Shaping a helical minibinder for L-2-amino-thiazoline-4-carboxylic acid hydrolase

A bulky tryptophan marks one end of a largely helical site on L-2-amino-thiazoline-4-carboxylic acid hydrolase from Euryarchaeota, the target of this 65-residue minibinder. All structures and outcomes came from computation, with modelled interfaces scored and nothing measured at the bench.

Target sequence: MSFKSFLLKRLIVWDKIPYSLRWKKSVSGIGMIYLGALEMMQEKYGKDGVSNLNEIMYNIGFEQSTEILKMLGLKRDLEGCAYVLLAMHRIFGIKSKIVRKDDNKIVIHARKCRWGGHFKKWNARTCLSIDNYEAGLIEGILPFSEHIYTKRRSCGDNVCELIISFIDNNFDFPHSG

Starting binder: KDKDDDDLEIYFDFYLFKFKFAAQFLDRVIKFLKSGGGDPTTFEEYKKKLKKRKKKLEKMYEKRR

Predicted complex (target, then binder):
Amino acid sequence: MSFKSFLLKRLIVWDKIPYSLRWKKSVSGIGMIYLGALEMMQEKYGKDGVSNLNEIMYNIGFEQSTEILKMLGLKRDLEGCAYVLLAMHRIFGIKSKIVRKDDNKIVIHARKCRWGGHFKKWNARTCLSIDNYEAGLIEGILPFSEHIYTKRRSCGDNVCELIISFIDNNFDFPHSG
Amino acid sequence: KDKDDDDLEIYFDFYLFKFKFAAQFLDRVIKFLKSGGGDPTTFEEYKKKLKKRKKKLEKMYEKRR
């Protein structure tokens, strides 16, 4: 683990990333680009366009996963997946934390989101394509991991609840030994 | 020499990563539009604006060092 990776991991855990580096306008601008692309794909190409956008998002997440993992000095396990998601949430102006952690399951809550509460056109469908980016991130780190939102503020819930889990290929027993 | 300067360099590189994501996203949307006979002009303009904003942030970071 490099010194830079160690520092970044600690600062993400303690939420100490300097405010000036969070640059609100860049987050808003990227959200507008994404929303514009989704609207255009939906309007011009319908479900096929949206499906293609979802695939683009998944592939980008999958391809970026190893770089982000290395940058943060994280292990290729479910906890590493969770911290990659927390880190990317922080970069994109989403405040999230781990609220429960079991052997094969981690639950993350996000109470504040620069996109979901601030753009009028932002709805649950808008979140679904972002889900694909996050799924790509964790599947690129840990194959057969799953990514499911069970609560969404864009659907009227008071918090976004994300559950990530790992499917052990040894179905006979969760623990072999 | 200052610990805050080293910390800022690490955070700046990491924070610029969102621009890397946005650039990759735009490239693939543009590619899809071109392959399907669509007009990528709007997203090519967004890509130019994104490069401008990234360069501006890099200059601000250099002045602060």

Each mutant was compared with the parent sequence, the best design up to that point. All substitutions were in the binder.

1. L8I was level with the parent sequence by the score and was not kept. Neither isomer made steady contact with the target from this first-helix position, although the binder's L57 lost its contact with the target's W23.

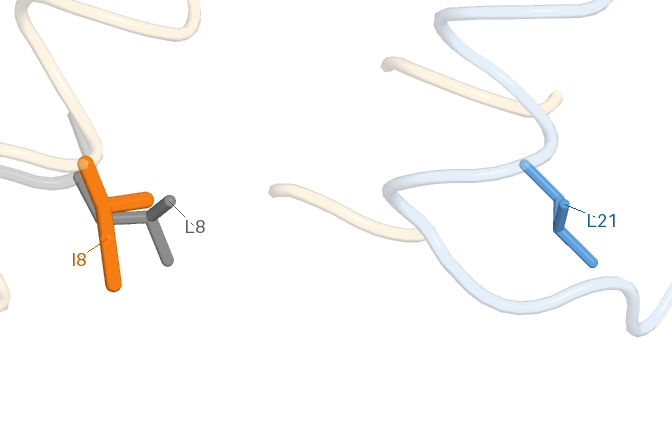
L8I near the target's L21, with the old side chain gray, the new one orange and target residues blue. Throughout, dashed lines are the polar contacts of just the one model drawn; some don't hold up in repeat predictions, and the text doesn't count them.

2. Y15M with K18L scored as inferior and was dropped. Y15 had lain against the target's W23 and I91, while K18 had touched V27, I30, I91 and F92 and hydrogen-bonded to the I91 backbone. Leucine's side chain cannot make that bond, but the mutant could not be placed reliably, and neither substitution could be blamed alone.

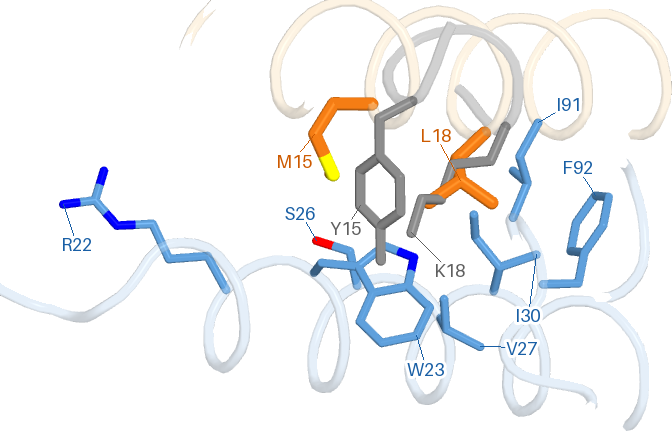
K18L and Y15M with the target's R22, W23, S26, V27, I30, I91 and F92.

3. F25L proved far superior by the score and became the parent sequence. In the first helix, F25 had contacted the target's I33, Y34, A37, L53, M57 and I60, whereas leucine touched only Y34. Meanwhile, the binder's Q24 reached the target's I60, and V29 reached M41. Perhaps the smaller hydrophobic side chain let the helix settle more comfortably.

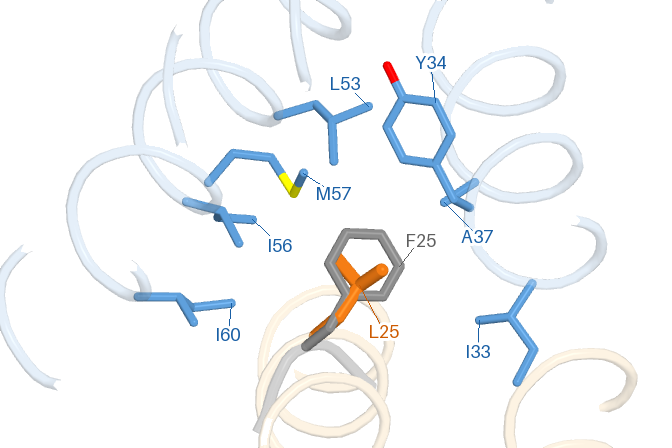
F25L among the target's I33, Y34, A37, L53, I56, M57 and I60.

4. Y11L with R28Y was far inferior and was discarded. Position 11 traded the target's L8 and I17 for V13 and W14. Tyrosine at 28 preserved arginine's packing against the target's I56 and I60 but gave up the salt bridge to E63. That loss may have mattered, though the pairing obscured each substitution's share.

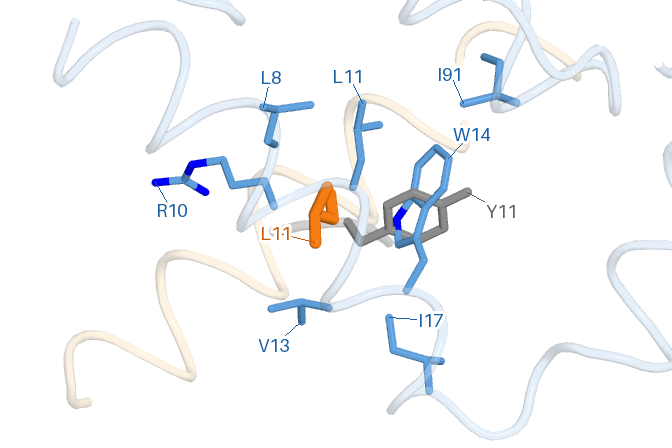
Y11L with the target's L8, R10, L11, V13, W14, I17 and I91.

5. Y46E gave a far inferior score and was set aside. This second-helix tyrosine had rested on the target's I33, and the mutant yielded no dependable binding geometry. A charged carboxylate was probably a poor replacement for a ring covering a hydrophobic side chain.

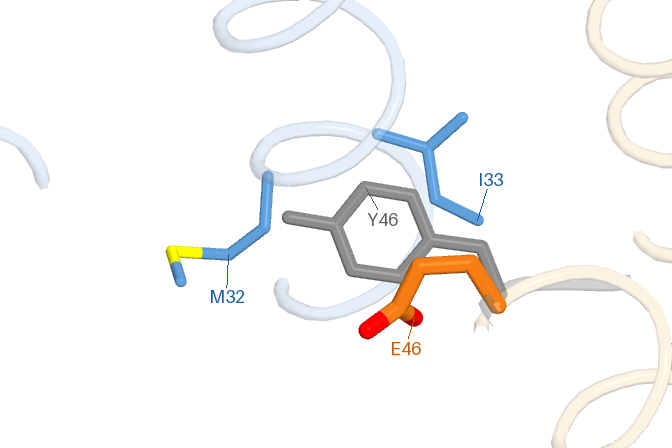
Y46E beside the target's M32 and I33.

6. L8I with Y15M was superior by the score, and both were carried forward. Position 8 went from grazing the target's I17 to having no steady contact. Y15 had touched only the target's W23, while the flexible methionine lay along R22, W23 and S26. This, and the earlier neutral result for L8I, pointed toward Y15M, although it was never tested alone.

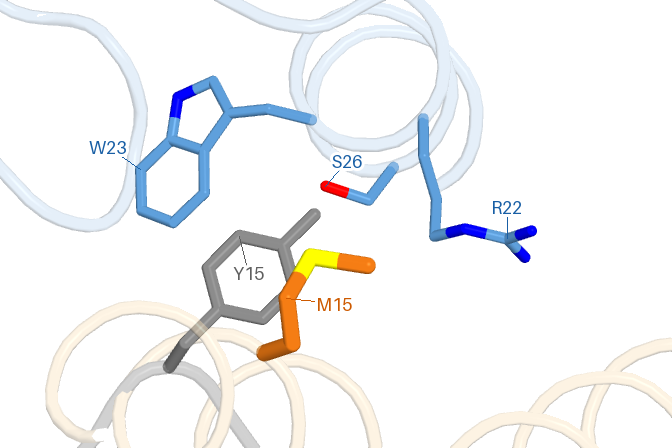
Y15M against the target's R22, W23 and S26.

7. D6K with K18G came out inferior and was not retained. Position 6 had no steady partner before or after. Glycine at 18 only brushed the target's I30 and I91, giving up lysine's packing with S26, V27 and F92 and its bond to the I91 backbone. Glycine also tends to destabilize helices, making K18G the likelier, though unproven, cause.

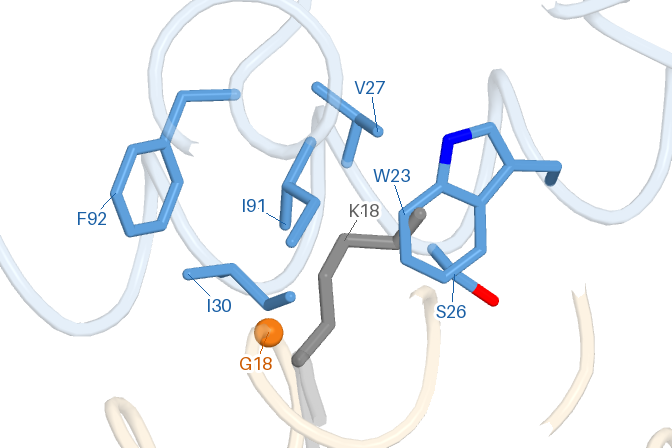
K18G with the target's W23, S26, V27, I30, I91 and F92.

8. R28D was far inferior by the score, so the parent sequence stayed. Aspartate still touched the target's I56 but lost I60 and the salt bridge to E63. Like tyrosine before it, it lacked a positive charge, suggesting that arginine suited this spot by crossing hydrophobic surface and ending at an acidic partner.

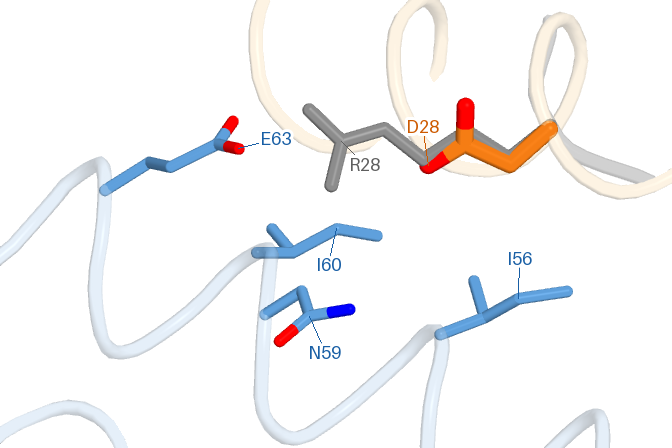
R28D near the target's I56, N59, I60 and E63.

9. Y11M with G38L also scored as far inferior and was dropped. Y11 had packed against the target's W14 and W23, while methionine found no steady partner. In the binder's loop, G38 had skimmed the target's Y45; leucine contacted both K44 and Y45, but the binder's L33 lost Y45. Losing the aromatic ring or the loop's flexibility could each have hurt.

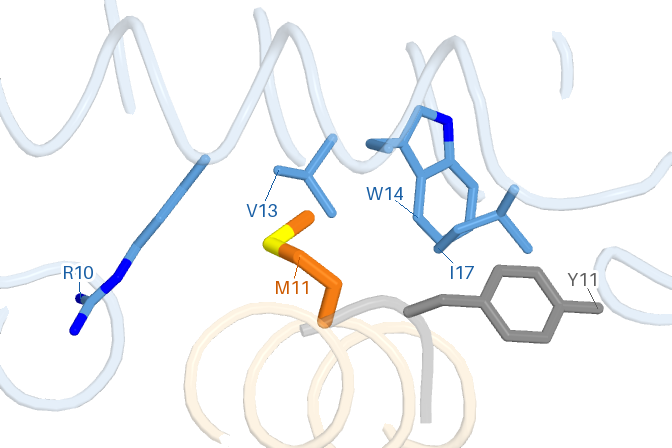
Y11M with the target's R10, V13, W14 and I17, the old binder laid onto the new pose.

10. F17N left the design far inferior by the score and was rejected. Midway along the first helix, F17 had nestled among the target's Q64, I68, M88 and I91. The mutant's placement was uncertain, but a small polar amide would plausibly cover this mostly hydrophobic patch poorly.

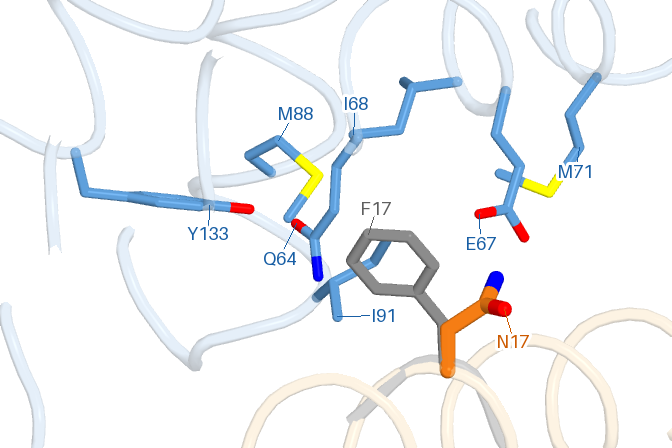
F17N with the target's Q64, E67, I68, M71, M88, I91 and Y133, the mutant laid onto the earlier design's pose.

11. M60S scored about even with the parent sequence and was not adopted. Late in the second helix, methionine had touched the target's R22, while serine made no lasting contact. That peripheral packing apparently contributed little.

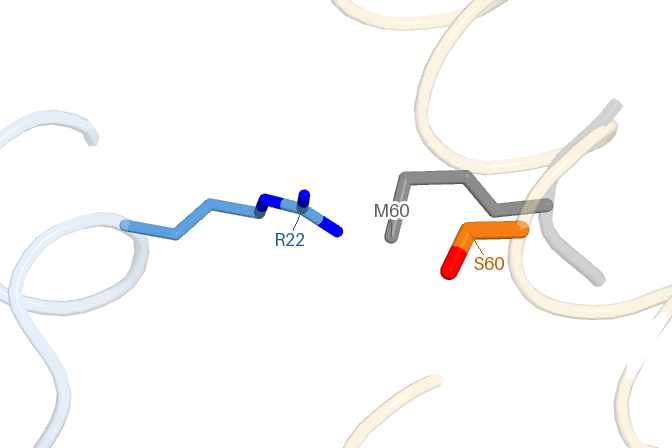
M60S beside the target's R22.

12. Q24M earned a superior score and became the parent sequence. Glutamine had packed against the target's I60 and hydrogen-bonded to Q64; methionine packed against both. A nonpolar chain of similar length may have suited the surface beside I60 better. Farther away, the binder's D6 gained a salt bridge to the target's K9, while I10 reached V13 and Y11 reached I17.

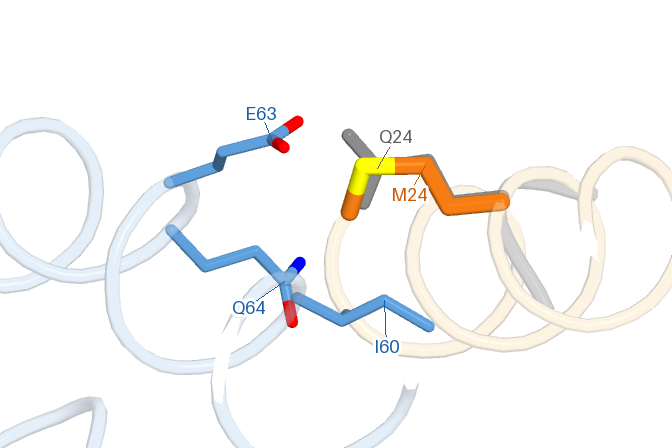
Q24M with the target's I60, E63 and Q64.

13. I10M with L25W was far inferior by the score and was abandoned. I10 had contacted the target's R10 and V13, and L25 had by now settled against I33, Y34 and I60. No trustworthy arrangement emerged for the mutant. Crowding by tryptophan would fit leucine's earlier advantage over phenylalanine, but I10M may also have contributed.

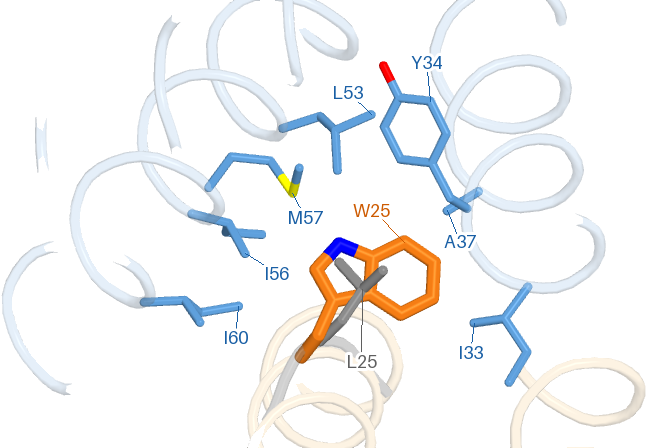
L25W among the target's I33, Y34, A37, L53, I56, M57 and I60, the mutant laid onto the earlier design's pose.

14. F43L produced a far inferior score and was not kept. From the second helix, F43 had covered the target's G36, A37 and M40. The modelled binder shifted, leaving leucine only skirting I56 and N59. The broad ring probably fitted the shallow surface formed by glycine and alanine and helped hold the binder in place.

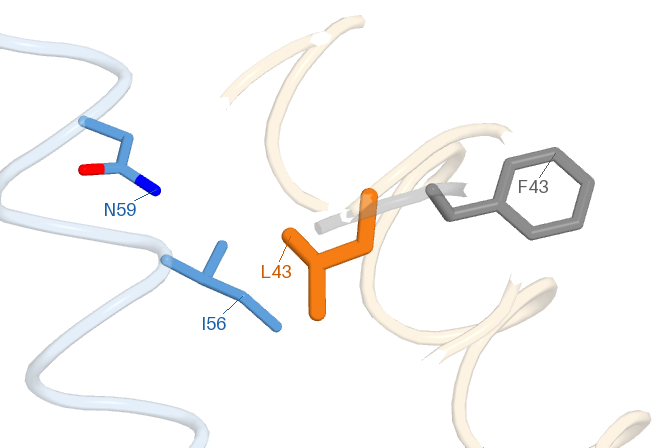
F43L with the target's I56 and N59, the old binder laid onto the new pose.

15. L33I with Y46W was roughly tied with the parent sequence, which stayed. The binder's position 33 kept the target's M40 but lost Y45. Tryptophan at 46 retained the target's I33 and added G36. Both substitutions may have been tolerated, or their effects may have cancelled.

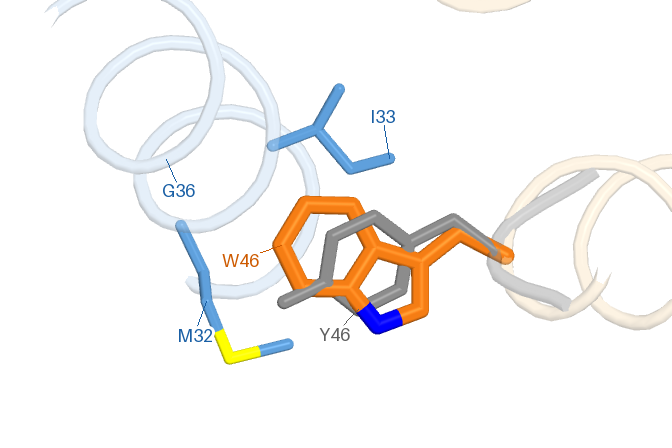
Y46W with the target's M32, I33 and G36.

The best design came from mutant 12 and carried L8I, Y15M, Q24M and F25L. It was far superior to the start by the score, with a confidently predicted interface.

Final binder: KDKDDDDIEIYFDFMLFKFKFAAMLLDRVIKFLKSGGGDPTTFEEYKKKLKKRKKKLEKMYEKRR

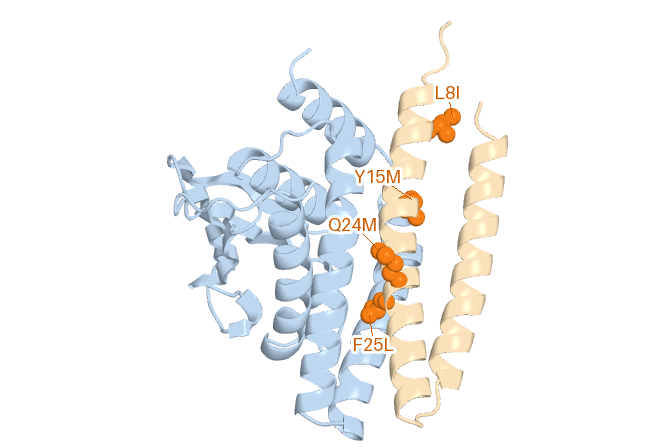
The final complex, with the target pale blue, the binder pale orange and side chains that differ from the start as orange spheres.

For this target, the predictions favor a long helix with a mostly hydrophobic face. They support phenylalanine at binder position 17 against the target's I68 and I91, methionine at 24 beside I60, and a modest leucine at 25 near Y34. From the second helix, they favor F43 over the target's G36 and A37, and an aromatic at 46 against I33. The binder's F14, F21 and F32 also packed into the modelled interface but were never varied.

Long, positively charged side chains appear useful where they can both pack and bond: the binder's R28 at the target's E63 and, on evidence from paired substitutions, K18 at the I91 backbone. Paired results also tentatively support Y11 and M15, while positions 8 and 60 seem to matter little. The predictions argue against an aromatic at 25, an acid at 28 or 46, a small polar residue at 17, and shrinking the ring at 43.